Researcher: The target is the phage tail assembly chaperone protein, TAC.

Target sequence: MADVTGALHHDFGGKTYTLRLTLGGISKLQGKYGNDLGGLLDGGIEGVPPFGMMIDIIAAALEKGERISADDAADLADDMLTADRSIMEKVMKAAFPDQVGNAQAPKAKT

Starting binder: SPSYYEVEFYDAVGGEPRRMRIPAAASKLMIVIFIMAIAFSMPEKGRRELLRRSREVYDRYKRGELSAEEFKERLLEVLRDMFRLREVR

Predicted complex (target, then binder):
Amino acid sequence: MADVTGALHHDFGGKTYTLRLTLGGISKLQGKYGNDLGGLLDGGIEGVPPFGMMIDIIAAALEKGERISADDAADLADDMLTADRSIMEKVMKAAFPDQVGNAQAPKAKT
Amino acid sequence: SPSYYEVEFYDAVGGEPRRMRIPAAASKLMIVIFIMAIAFSMPEKGRRELLRRSREVYDRYKRGELSAEEFKERLLEVLRDMFRLREVR
Repeated sequence: MADVTGALHHDFGGKTYTLRLTLGGISKLQGKYGNDLGGLLDGGIEGVPPFGMMIDIIAAALEKGERISADDAADLADDMLTADRSIMEKVMKAAFPDQVGNAQAPKAKT
Repeated sequence: SPSYYEVEFYDAVGGEPRRMRIPAAASKLMIVIFIMAIAFSMPEKGRRELLRRSREVYDRYKRGELSAEEFKERLLEVLRDMFRLREVR
């Protein structure tokens, strides 16, 4: 059975962690960031990445995947992001997997 | 209409092109999250330009010049202008 949960299995510090970004985790971020997305995009202007939001995303994925406290998830997310900037891409790709070889829409009936 | 948009971008000098698929149904926040994921996988110059262009679109939206759907479409246009973007059914 294909894994449709959208989990990333990420090696860090000699352990393999499960990161699962869900609609519920994203929904929590909507309340915090949904009214001021400009601050998230300022990193290109000021040269400072919006690490706070990125940490929140990774931490939300860790809470779901590892079933740990919010504080522990935030600390771990901070460390993971610092070590691997591409972790955001990996989490997003896992959560919204590529189905290139599997056409969902059927052809018109013959 | 497409199921998703595929963006092809580069993460380093001399690196292999990378691909990311953005659901066509993605919300405003989701599109911004995807843009950040792409931006912070790129060298600084490309990252700054992507975020600068995206911020210009957001400022128009915040001023009430764009609907939420128009904001999404303009962010996809930024990706199309900077990278290779195709629609996937």

Modeller: All structures and changes in binding discussed here come from computation, not measurement.

Researcher: The first design is I33M, in the binder's first helix, where isoleucine touches target M53 and M92. How does it fare?

Modeller: It comes out ahead in the prediction and becomes the incumbent, the best design so far. Methionine keeps target M92 and trades M53 for I57. Its longer, flexible chain probably fits this hydrophobic patch better.

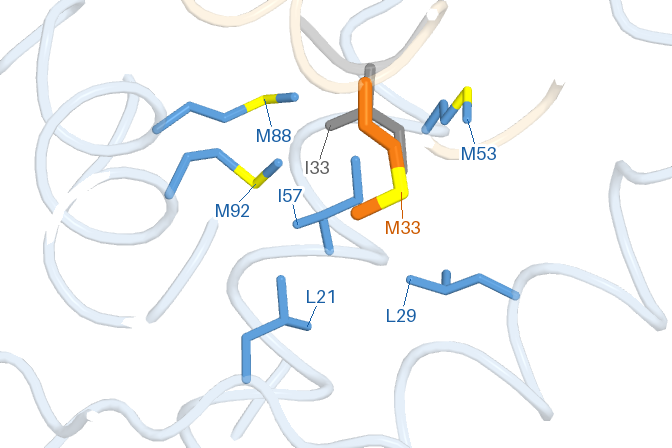
I33M near target M53, I57 and M92, with the old side chain gray, the new one orange and target residues blue. Throughout, dashed lines are the polar contacts of just the one model drawn; some don't hold up in repeat predictions, and the text doesn't count them.

Researcher: What about E16R, on the second strand, where glutamate has no steady target contact?

Modeller: The prediction is essentially unchanged, so the incumbent stays. Arginine finds no partner either, which may be why reversing the charge matters little.

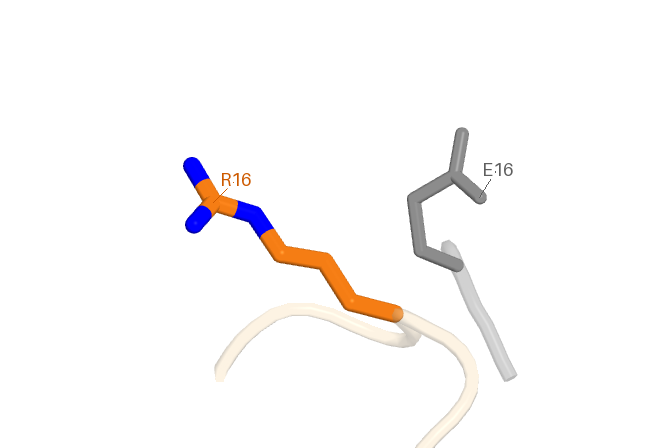
E16R, with the old binder overlaid on the new pose and no target residue close enough to draw.

Researcher: On that strand, R19 makes a backbone hydrogen bond to target K93. What does R19W do?

Modeller: It ties in the calculation and is not kept. Tryptophan preserves the bond, as suits a contact made through the backbone.

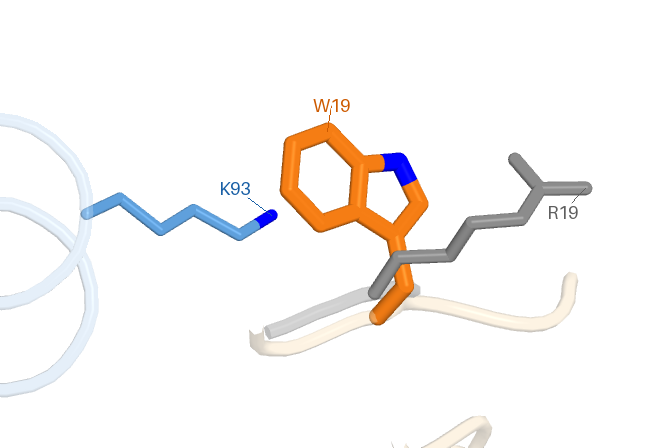
R19W beside target K93.

Researcher: Now M33E with F34R. In the first helix, M33 touches target I57 and M92, and F34 touches target M92 and F96.

Modeller: That is a large predicted loss, and the model cannot place the binder reliably. Burying charges against hydrophobic side chains is probably costly, though I cannot separate the two mutations.

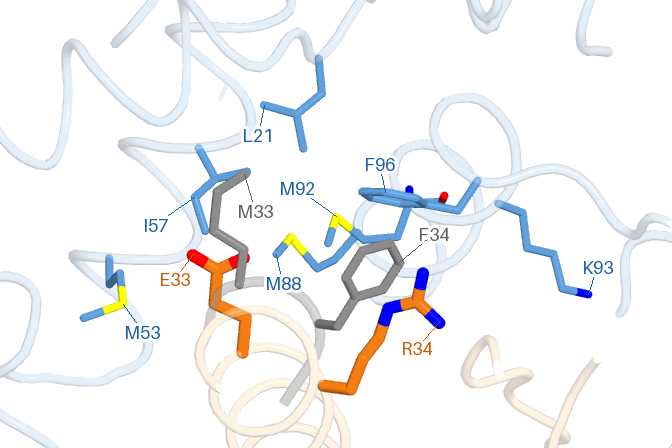
M33E and F34R near target I57, M92 and F96.

Researcher: And L29S with M33T? Binder L29, also in that helix, lies against target L29 and Q30, while M33 meets target I57 and M92.

Modeller: The calculation strongly disfavors the pair, and the binding arrangement is uncertain. Small polar residues presumably leave the hydrophobic surface poorly covered. The incumbent still carries only I33M.

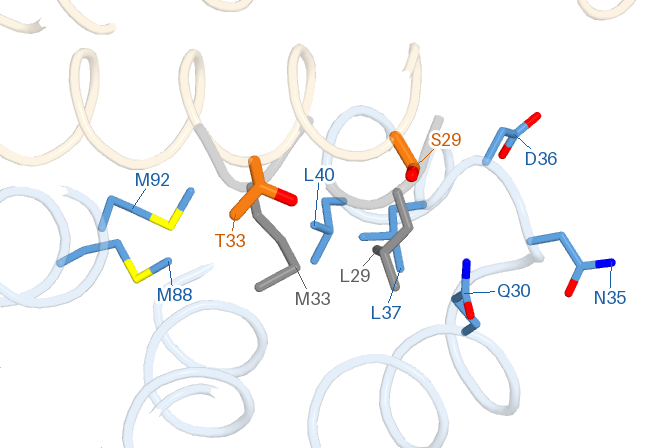
L29S and M33T near target Q30, L37 and M92.

Researcher: Take R18Y with M30W. Strand residue R18 forms a salt bridge with target E89, and helix residue M30 touches target F96.

Modeller: This design is less likely to bind, by the model, and is dropped. Tyrosine rests against target E89 without the charge pairing, tryptophan touches target I26, M92 and F96, and the binder shifts. Either the lost bridge or the added bulk could be responsible.

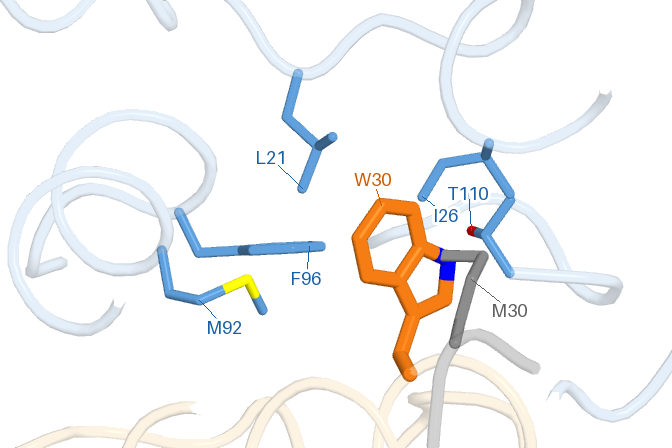
M30W among target I26, M92 and F96.

Researcher: In the second helix, R55 contacts target L41. How does R55W do?

Modeller: It comes out behind in the prediction. Tryptophan spreads over target G38, L41, D42 and I45, so broader contact alone is not enough. A positive charge may suit the neighborhood of acidic D42 better.

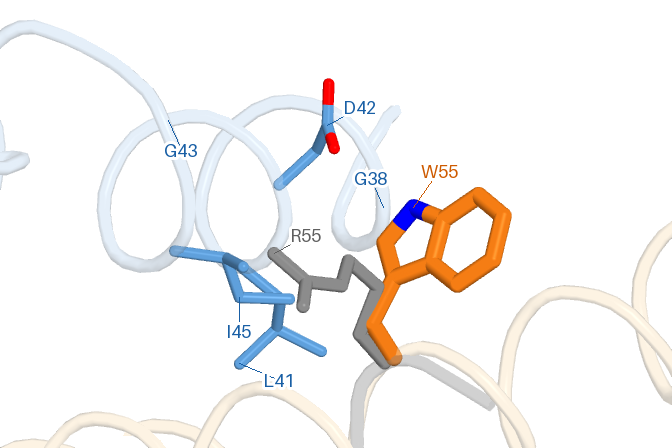
R55W near target G38, L41, D42 and I45.

Researcher: Consider V32F with Y58I. V32, in the first helix, touches target L41. Y58, in the second, touches target L37, G38 and L41 and hydrogen-bonds to the L37 backbone.

Modeller: The calculation puts it level with the incumbent, which stays. Phenylalanine reaches target L40 and M53, while isoleucine retains only L41. A gain might offset a loss, or both could be neutral.

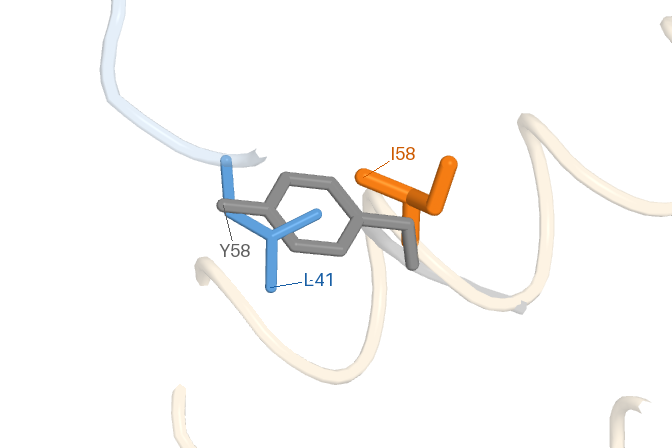
Y58I beside target L41, with the old binder overlaid on the new pose.

Researcher: What about F40M? This first-helix phenylalanine rests on target P49, P50 and M54.

Modeller: It is favored by the calculation and joins I33M in the incumbent. Methionine contacts target V48, P49, M54 and R85, and binder M36 and L51 now touch target P49 too. A flexible chain may follow this loop more easily than a rigid ring.

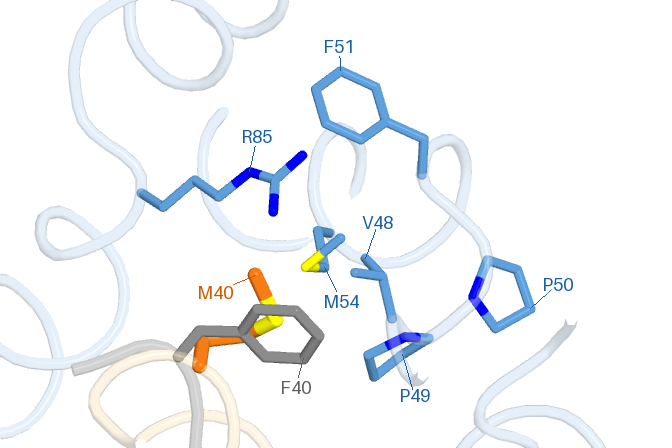
F40M near target V48, P49, P50, M54 and R85.

Researcher: Next is M20L with V32L. Strand residue M20 touches target E89, M92 and K93, and V32 now touches target L40 and L41.

Modeller: The pair gives a predicted gain, and both are carried forward. Binder L20 keeps the same partners, L32 meets target L37 and L41, and R21 gains a salt bridge to target D98. Leucine may fill these sites more snugly, and it favors helices more than valine does, but neither mutation can be credited alone.

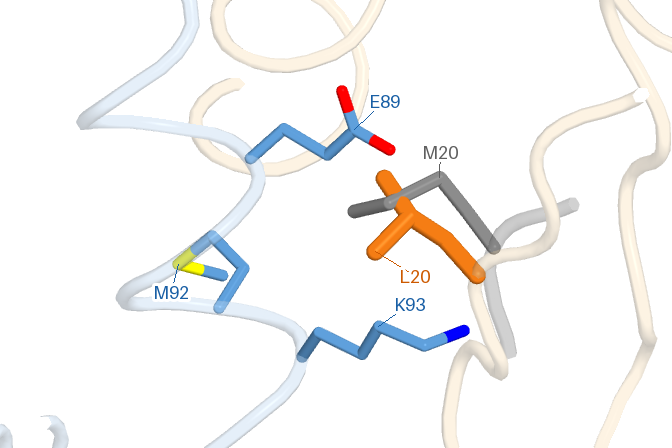
M20L against target E89, M92 and K93.

Researcher: And R21A with F34E? Strand residue R21 has that bridge and a hydrogen bond to the backbone of target D98, while F34 lies against target M92 and F96.

Modeller: The design falls far behind in the prediction, with no dependable placement on the target. Alanine cannot pair with D98, and glutamate puts charge on a hydrophobic patch. The earlier loss involving F34R makes position 34 a suspect, without isolating it.

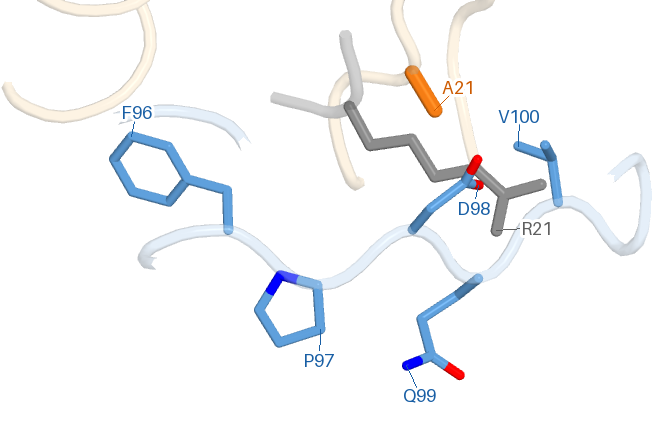
R21A near target F96, P97 and D98.

Researcher: S41, in the first helix, hydrogen-bonds to target E89. What happens with S41G?

Modeller: The calculation disfavors it, so serine stays. Glycine makes no steady contact. Having no side chain probably leaves a gap, and may also loosen the helix.

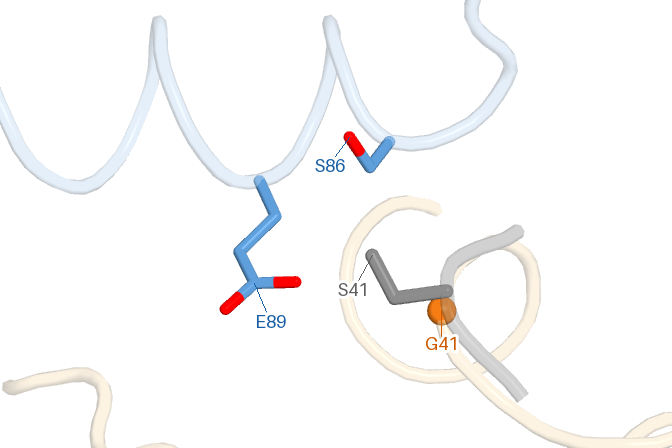
S41G near target S86 and E89.

Researcher: How about R48Y in the second helix, where arginine only grazes target E46?

Modeller: There is no clear predicted change, and it is not adopted. Tyrosine also just brushes E46, suggesting this position contributes little.

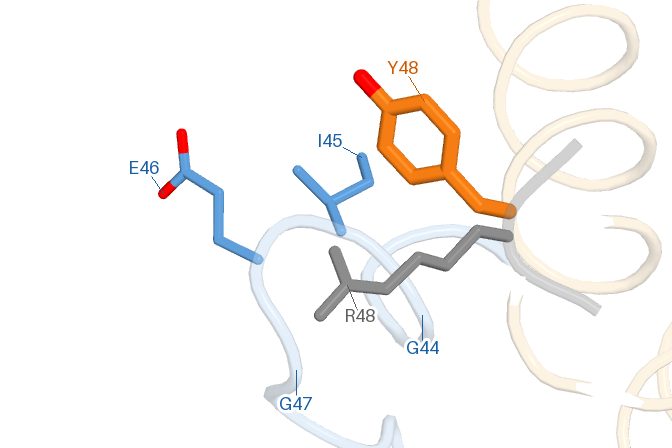
R48Y near target E46 and G47.

Researcher: M33I restores the original residue. At this point methionine touches target L21, I57 and M92.

Modeller: The reversal is a predicted loss, so methionine remains. Isoleucine keeps target I57 and M92 but misses L21. This agrees with the first design and suggests that reach matters here, as well as hydrophobicity.

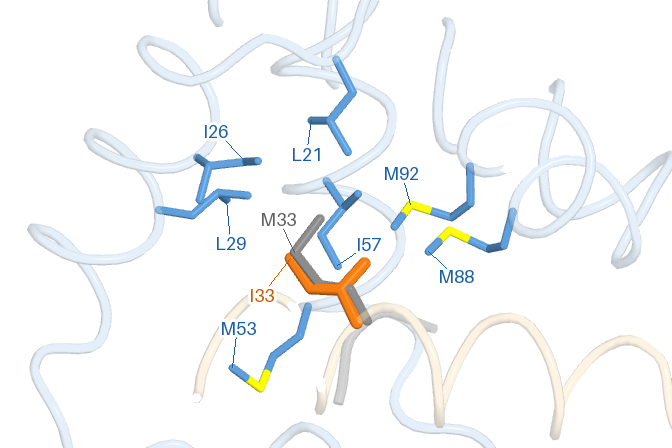
M33I among target L21, I57 and M92.

Researcher: Now R19Q with F34Y. R19 has its backbone bond to target K93, and F34 contacts target M92 and F96.

Modeller: It is much less likely to bind, by the model. Glutamine loses the bond and only skims target E89, while tyrosine keeps M92 but loses F96. Since position 19 tolerated tryptophan, I suspect the added hydroxyl in a hydrophobic site, though the pair cannot prove that.

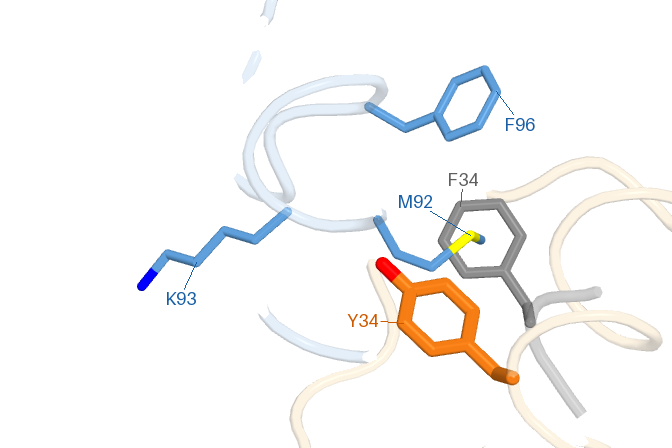
F34Y near target M92, K93 and F96.

Researcher: What of D11N, G14L and S41T together? D11, on the first strand, and G14, in a loop, have no steady target contact. S41 hydrogen-bonds to target E89.

Modeller: They come out ahead in the prediction, and all enter the incumbent. Binder N11 hydrogen-bonds to target E89, L14 touches target K90, and T41 rests against target S86 and E89 without serine's bond. Removing a negative charge near E89 and covering more of the target helix could both help, but their shares are unknown.

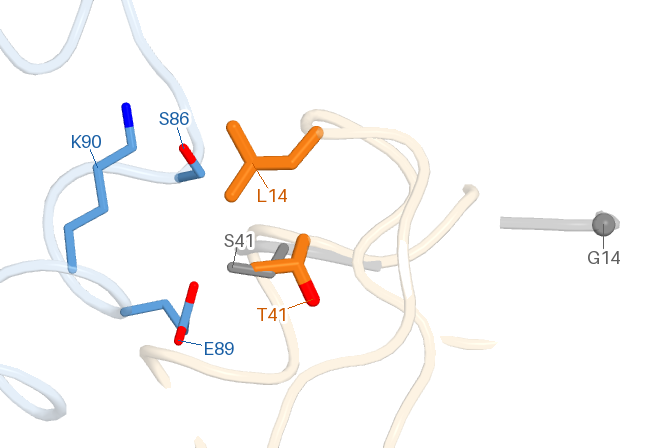
S41T and G14L near target S86, E89 and K90.

Researcher: Take F9K with R21Y. First-strand F9 touches target E89, while R21 contacts target D98 and hydrogen-bonds to its backbone.

Modeller: The model rates it about even, so the incumbent holds. Lysine forms a salt bridge with target E89, tyrosine lies against target P97 and D98, and binder Y4 gains a hydrogen bond to D98. The new contacts may simply replace the old.

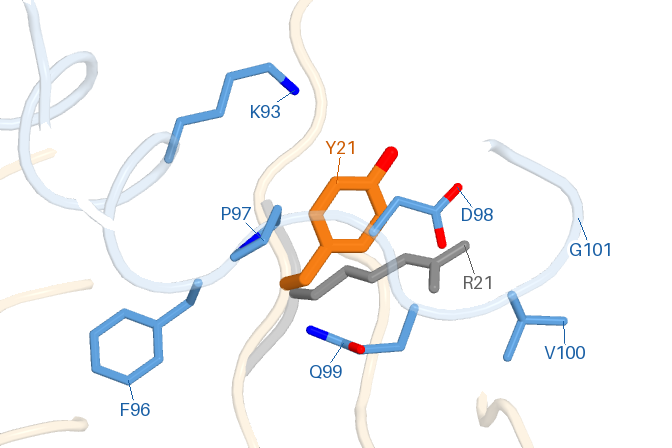
R21Y near target P97, D98 and Q99.

Researcher: Loop residue V13 now touches target S86. What does V13E do?

Modeller: Predicted binding hardly moves, and valine stays. Glutamate contacts target R85 instead, without a salt bridge. This edge position seems tolerant.

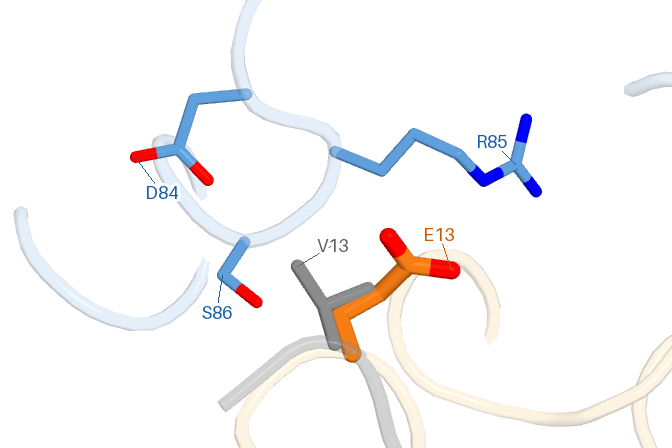
V13E near target D84, R85 and S86.

Researcher: And A25P with L51F? Loop residue A25 has no steady target contact, and L51, in the second helix, touches target G44.

Modeller: It is a draw in the calculation, and neither is kept. Proline makes no steady contact either. Phenylalanine adds target P50, while binder Y58 loses its bond to the target L37 backbone, so the changes may cancel.

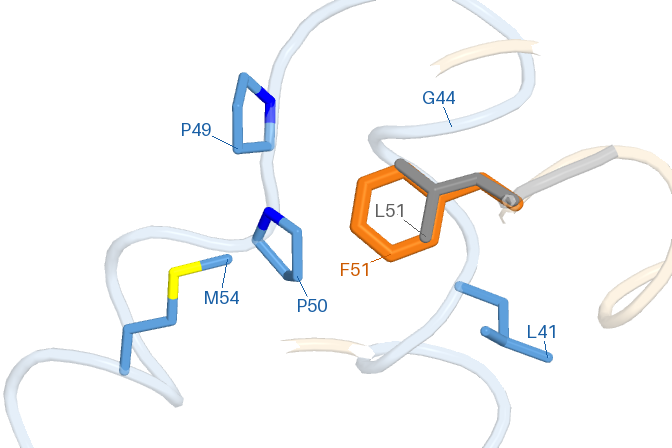
L51F near target G44, P49 and P50.

Researcher: Which design is best overall?

Modeller: The one carrying D11N, G14L, M20L, V32L, I33M, F40M and S41T. It comes out far ahead of the start in the prediction, with a confidently modelled interface.

Its sequence: SPSYYEVEFYNAVLGEPRRLRIPAAASKLMILMFIMAIAMTMPEKGRRELLRRSREVYDRYKRGELSAEEFKERLLEVLRDMFRLREVR

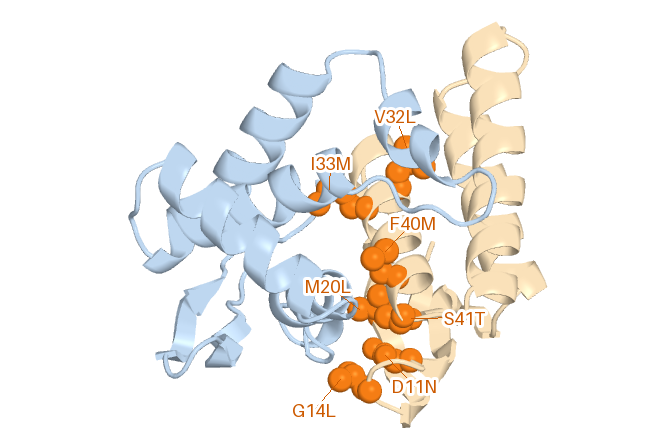
The final complex, with the target pale blue, the binder pale orange and side chains that differ from the start as orange spheres.

Researcher: What does this target want from a binder?

Modeller: The predictions favor a hydrophobic face on the first helix, with flexible methionines at binder position 33, against target L21, I57, M88 and M92, and at 40, against target P49 and M54. Around them, the best design has leucines at 29 and 32, methionine at 30, and phenylalanine at 34 against target M92 and F96.

At the rim, the model favors a small side chain over glycine at binder position 41, and arginine over tryptophan at 55, near target D42. Binder N11 and R18 give target E89 polar partners, while L14 and L20 lie along the same target helix, though these were only changed in combinations.

The calculations argue most strongly against charged or polar residues at binder positions 29, 33 and 34, always tried alongside another mutation. Substitutions at 13, 16 and 48 make little predicted difference, and extra contacts from a bulky ring do not by themselves bring a predicted gain.